Q: The target is 7,8-dihydroneopterin aldolase from unclassified Betaproteobacteria.

Target sequence: MDTIFIRQLRLLAWIGLYRHEKVTPQTIEIDLEIALAGDAVFKTGKVGDTIDYGVVVEHISALLTKERFGLVENLAERIANLILEDFKSPRVKVSVAKLGALREAQRVGVTVERTRE

Starting minibinder: SLKEATLATLKVLIKQQQNKVFAMVDELNQINSEIERGEPKLTEAETEAKEAAKVADFYIYKALQKAYLEVAQ

Folding the sequences together gives this model.
Amino acid sequence: MDTIFIRQLRLLAWIGLYRHEKVTPQTIEIDLEIALAGDAVFKTGKVGDTIDYGVVVEHISALLTKERFGLVENLAERIANLILEDFKSPRVKVSVAKLGALREAQRVGVTVERTRE
Amino acid sequence: SLKEATLATLKVLIKQQQNKVFAMVDELNQINSEIERGEPKLTEAETEAKEAAKVADFYIYKALQKAYLEVAQ
Repeated sequence: MDTIFIRQLRLLAWIGLYRHEKVTPQTIEIDLEIALAGDAVFKTGKVGDTIDYGVVVEHISALLTKERFGLVENLAERIANLILEDFKSPRVKVSVAKLGALREAQRVGVTVERTRE
Repeated sequence: SLKEATLATLKVLIKQQQNKVFAMVDELNQINSEIERGEPKLTEAETEAKEAAKVADFYIYKALQKAYLEVAQ
């Protein structure tokens, strides 16, 4: 299955459980692999036959503007569903990582894979 | 058109503000690492002031994004 991908997309987000204090914004890193419904674009070259990765980033940025997330798992799930629904992709793999959350690791996060069934 | 020019300007401002906040996050991560190693270079009050500035600039970033969405609709 052919995919488009975005790797190491750096965005700002509110990620964290609210306990008694404001959650400070964090830098997150997103990796996406988005399945194409078919291979028509490889023959036609038409934008309508593929997924516009610029629009994907715009939709994710809008999501992060409108919503807060307690866990990277919640954000990854929400991004996956957004891509399946808004871009009509049959399958998507989403990784969401916090940068600098552990001193021993550059990245700590989650990877989810979802299909439209 | 004026709408298109406004959206283009807002995209530039959003990018500039995002980069500013990214730099503040990176700086605070370094400061916190120094504190964890027992090598703080700033007072607690100075660190709190930098954290507050980061949060304020993040709200500016969000406000610019909301303005973009409102113009684009």

A: All structures and binding outcomes here come from computation, not from measurement.

Q: What do the binder replacements F22->P in helix 1 and L69->I in helix 2 do together?

A: Predicted affinity is lower. Neither this candidate nor the start has a reliable pose, so contacts cannot explain why. Proline may disrupt the helix, but its effect is not isolated.

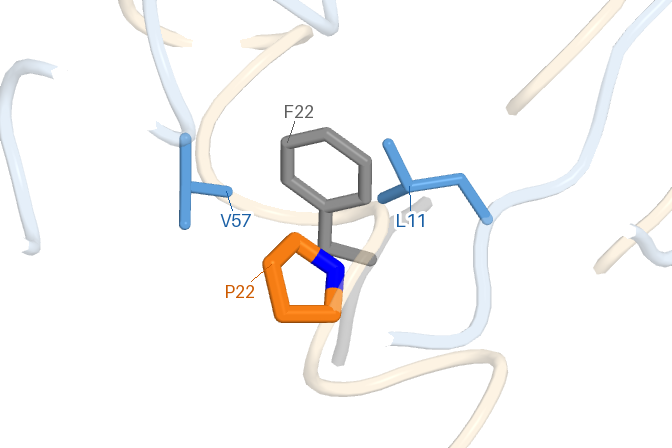
F22->P near target L11 and V57, with the old binder laid onto the new pose (old side chain gray, new orange, target blue). Only one of the repeated predictions is pictured each time, with dashes for its possible hydrogen bonds; only those that persist from model to model count as bonds in the text.

Q: What about V25->T in helix 1?

A: The calculation disfavors it, and the start remains the parent. Again there is no dependable pose to interpret, though threonine adds a hydroxyl to a nonpolar position.

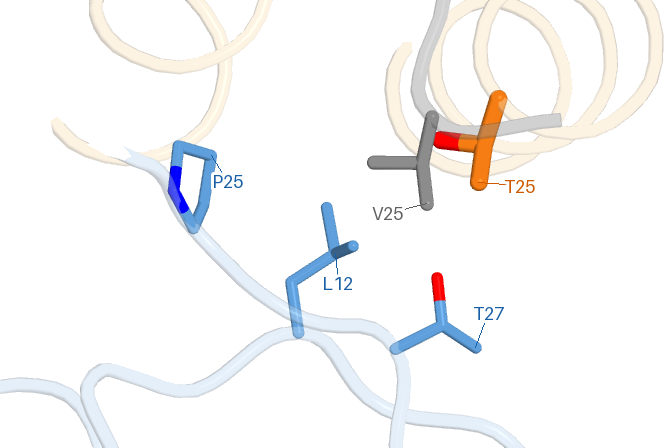
V25->T with target L12, P25 and T27.

Q: And F22->M?

A: Predicted affinity is much higher, making this the new parent. The binder now has a well-defined pose, with M22 against target R10, L11, L12 and T27. Flexible methionine may fit this strand surface better than a rigid ring.

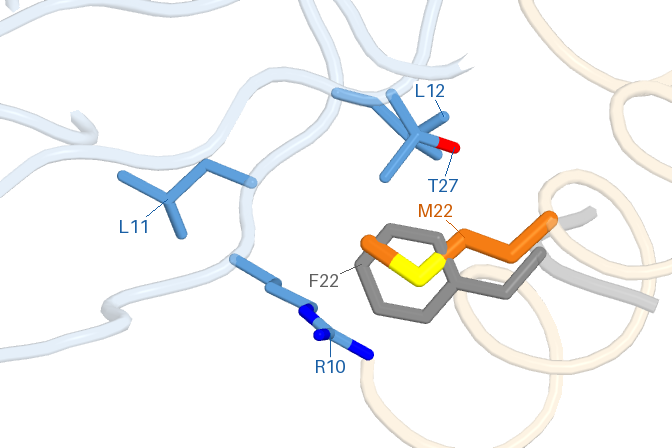
F22->M with target R10, L11, L12 and T27.

Q: How does A72->K, near the end of helix 2, fare?

A: It is predicted to strengthen binding and is carried forward. Alanine makes no consistent contact, whereas the long, positive lysine forms a salt bridge with E58 on a target helix, which probably explains the gain.

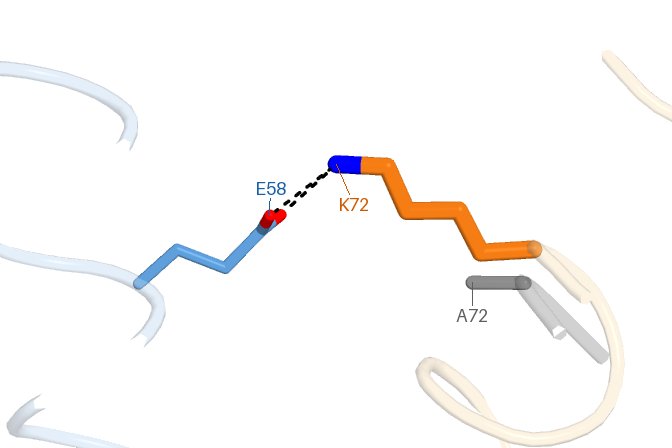
A72->K with target E58.

Q: What happens with E51->R and K72->R, both in helix 2?

A: The pair is disfavored by the calculation. Binder R72 keeps the salt bridge to target E58, but R51 loses the glutamate's hydrogen bond to target T24 and finds no lasting partner. That suggests position 51 is responsible, although neither replacement is tested alone.

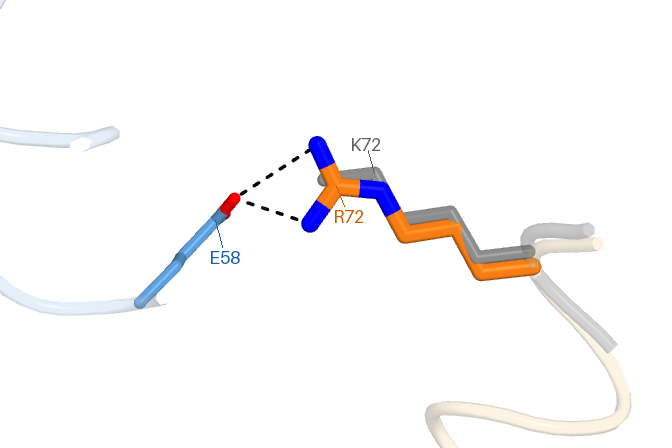
K72->R with target E58.

Q: And M22->I together with Y68->Q in helix 2?

A: Predicted affinity is far lower, and the pose becomes uncertain. In the parent, M22 lies against the target strands, while Y68 only grazes target E58. Branched isoleucine may fit poorly, but either replacement could contribute.

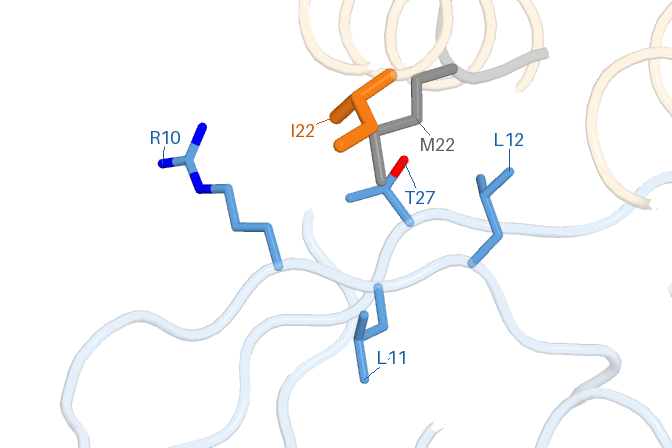
M22->I with target R10, L11, L12 and T27.

Q: What does M22->Q do alone?

A: It is predicted to weaken binding greatly, and the binder can no longer be placed reliably. Glutamine is about as long as methionine, but its polar amide probably suits the surface around target L11 and L12 less well.

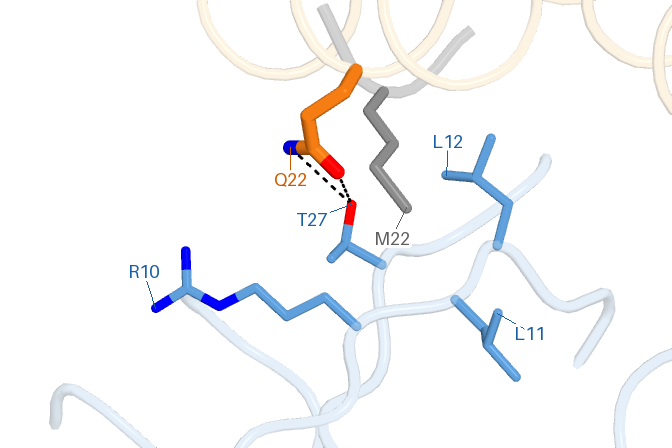
M22->Q with target R10, L11, L12 and T27.

Q: How about Y59->R in helix 2?

A: Predicted affinity is about the same, so the parent stays. Tyrosine rests against target W14 and hydrogen-bonds to target R68, while arginine puts a like charge near R68. The exchange looks costly, so the contacts do not explain this tolerance.

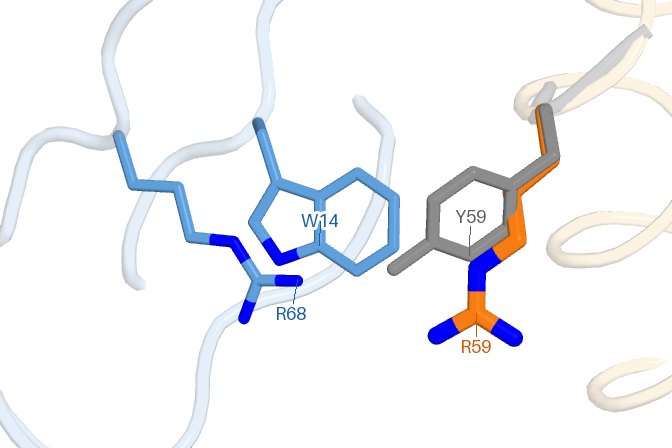
Y59->R with target W14 and R68.

Q: What follows from V25->A?

A: The calculation strongly disfavors it. Valine sits against target Q26, whereas alanine only brushes target T27. The smaller side chain probably leaves this part of the interface underfilled.

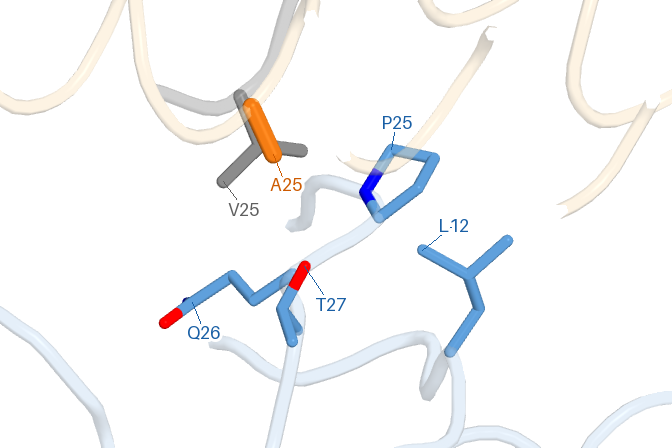
V25->A with target L12, P25, Q26 and T27.

Q: And a larger side chain there, V25->L?

A: Predicted affinity is much lower. Leucine still meets target Q26, but helix 2 loses contacts with a target loop: the hydrogen bonds from binder E51 to T24 and from binder K54 to the P25 backbone, plus binder V55's packing against P25. The extra bulk may push the binder off that loop.

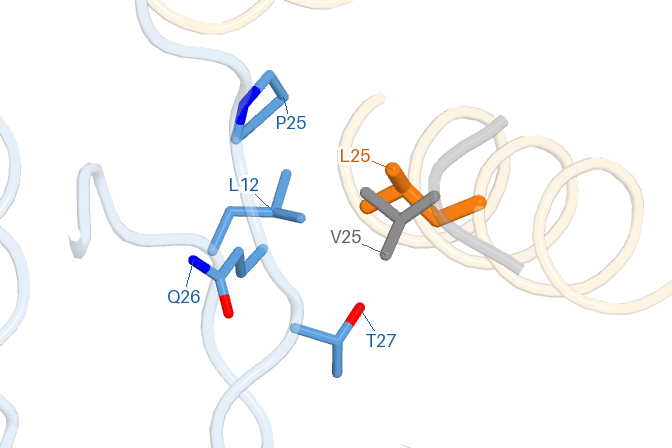
V25->L with target L12, P25, Q26 and T27.

Q: What about M22->L?

A: This is predicted to weaken binding sharply, leaving no trustworthy pose. Leucine is nonpolar too, so methionine's fit against the target strands seems to depend on its unbranched shape as well.

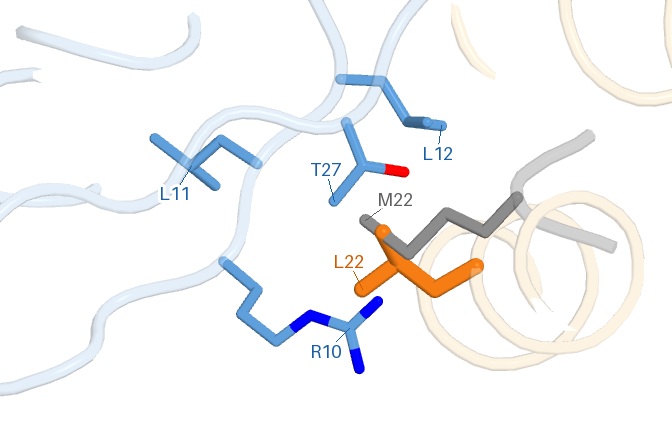
M22->L with target R10, L11, L12 and T27.

Q: How does K54->Y in helix 2 turn out?

A: It is heavily disfavored by the calculation. Lysine hydrogen-bonds to target T24 and the P25 backbone, and also leans on P25. With tyrosine the pose is unresolved, perhaps because a stiff ring cannot reproduce those loop contacts.

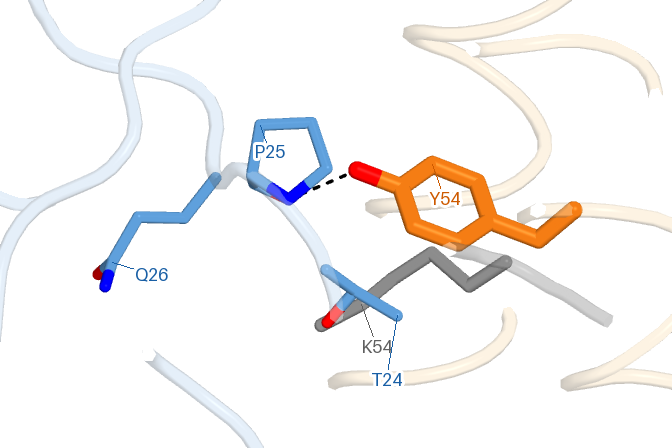
K54->Y with target T24, P25 and Q26.

Q: What do F58->G and Q65->W, both in helix 2, do?

A: Predicted affinity is much higher, and both enter the parent. Glutamine at binder position 65 contacts only target T65, while tryptophan spreads over E58, S61, A62 and T65 on the target helix. Glycine gives up phenylalanine's packing against target L12, W14 and P25, scarcely reaching the latter two.

Elsewhere, binder V21 gains target P25, and binder V55 shifts from P25 to target V23 and T24. Binder Q18 loses target L12, and binder M22 loses target T27. The broad tryptophan ring plausibly helps, but removing phenylalanine may also let the binder resettle, so the credit cannot be assigned.

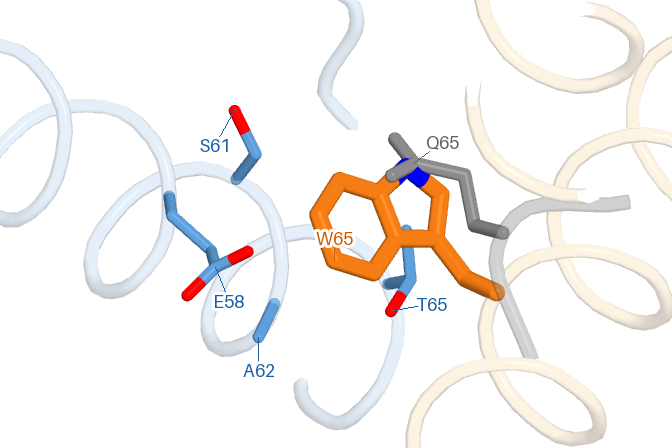
Q65->W with target E58, S61, A62 and T65.

Q: What about D26->A in helix 1?

A: Predicted affinity is essentially unchanged, and the parent keeps D26. Alanine loses the salt bridge to target R10 and adds no stable contact. That bridge apparently contributes little, perhaps because water competes for both charges.

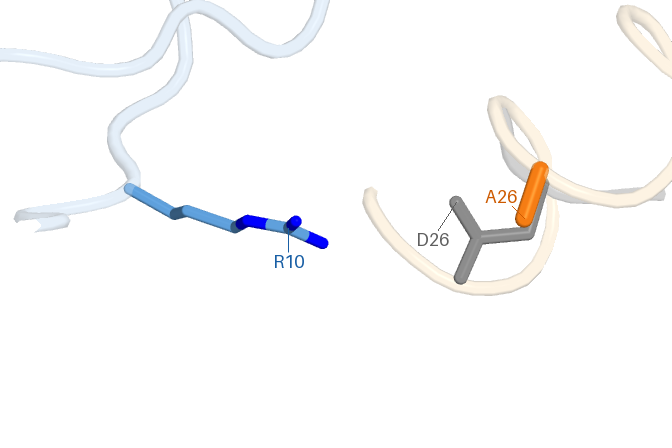
D26->A with target R10.

Q: And K62->H in helix 2?

A: It is predicted to weaken binding. Lysine lies against target W14 and T65. Histidine keeps T65 and hydrogen-bonds to its backbone but loses W14, while binder Y61 loses its own contact with T65. The lost packing seems to outweigh the new bond.

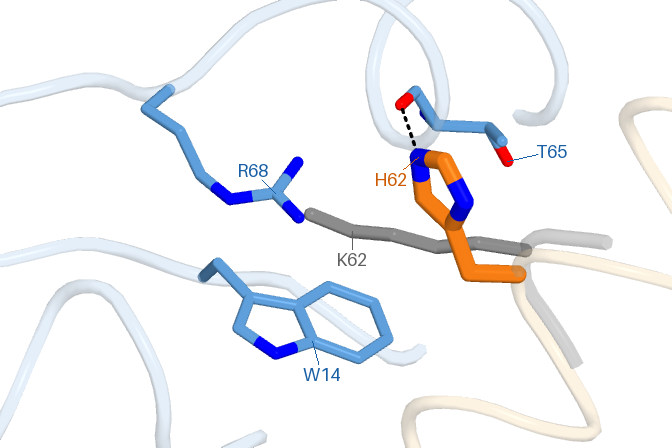
K62->H with target W14, T65 and R68.

Q: What does K54->Y do in the current parent?

A: Predicted affinity is lower, though the drop is smaller than before. Lysine packs against target P25, which tyrosine only skims. Binder V21, V55 and K62 also lose contact with target P25, T24 and T65, respectively, suggesting that the ring disturbs the wider fit.

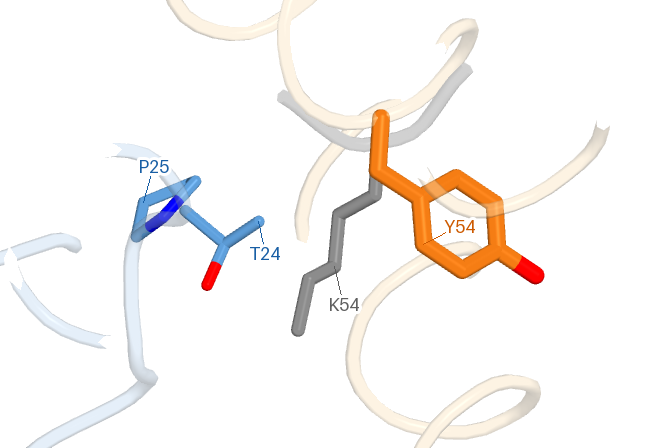
K54->Y with target T24 and P25.

Q: How does Y68->S fare?

A: The calculation strongly disfavors it. In this parent, tyrosine both hydrogen-bonds to and rests against target E58. Serine retains a hydroxyl but is probably too short to do either, and no reliable pose remains.

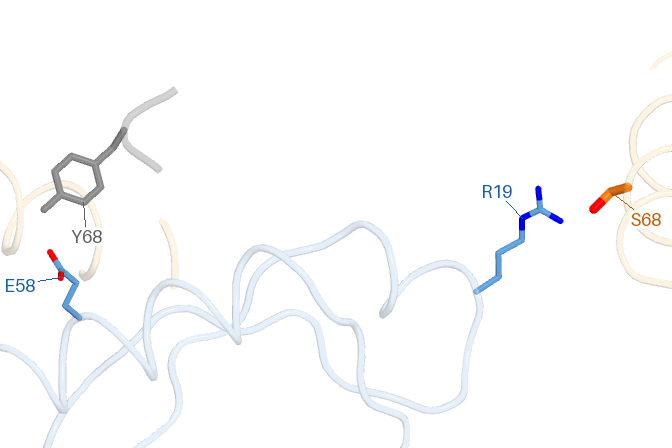
Y68->S near target R19 and E58, with the candidate laid onto the parent's pose.

Q: And M22->D with L69->D?

A: Together they are predicted to weaken binding. Binder D22 trades packing against target R10, L11 and L12 for a salt bridge to R10 and a hydrogen bond to T27. Binder D69 trades packing against target A62 for a salt bridge to target K66. Binder Q18 also gains a hydrogen bond to the target R10 backbone and contact with L12. These gains may not repay the lost packing and the cost of stripping water from charges, though the two replacements cannot be judged separately.

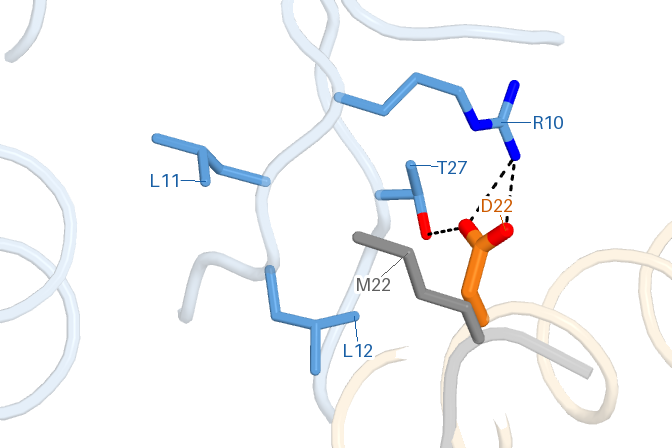
M22->D with target R10, L11, L12 and T27.

Q: Which candidate is best overall?

A: The one carrying F22->M, F58->G, Q65->W and A72->K. Its predicted affinity is far higher than the start's, and its interface is modelled with confidence.

Final sequence: SLKEATLATLKVLIKQQQNKVMAMVDELNQINSEIERGEPKLTEAETEAKEAAKVADGYIYKALWKAYLEVKQ

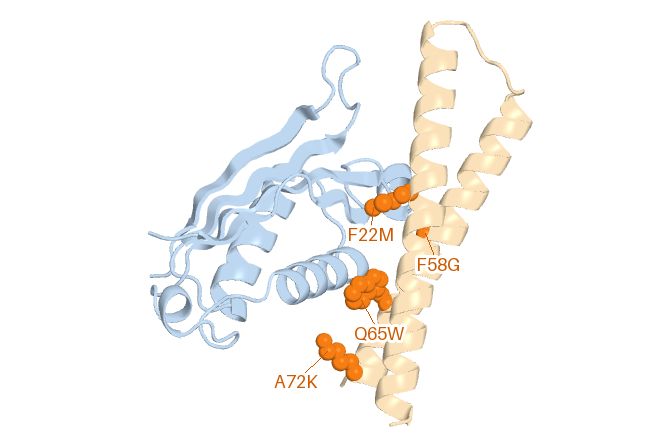
The whole final complex, with the target pale blue, the binder pale orange and side chains that differ from the start as orange spheres.

Q: What does this target want from a binder?

A: Against the target strands, the predictions favor flexible, nonpolar methionine at binder position 22 and medium-sized valine at 25. Along the target's V23 to P25 stretch, they favor lysine at binder position 54, accompanied by binder V21 and V55. Binder Y61 and K62 cover target W14 and T65. Against the target helix, they favor a broad ring at binder W65 (paired with G58), nonpolar L69, and both Y68 and positive K72 engaging target E58.

Binder positions 26 and 59 tolerate the replacements tried. The predictions argue against aromatic, branched or polar residues at 22, smaller, larger or polar ones at 25, tyrosine at 54, histidine at 62 and serine at 68. They also disfavor exchanging the packing at 22 and 69 together for salt bridges.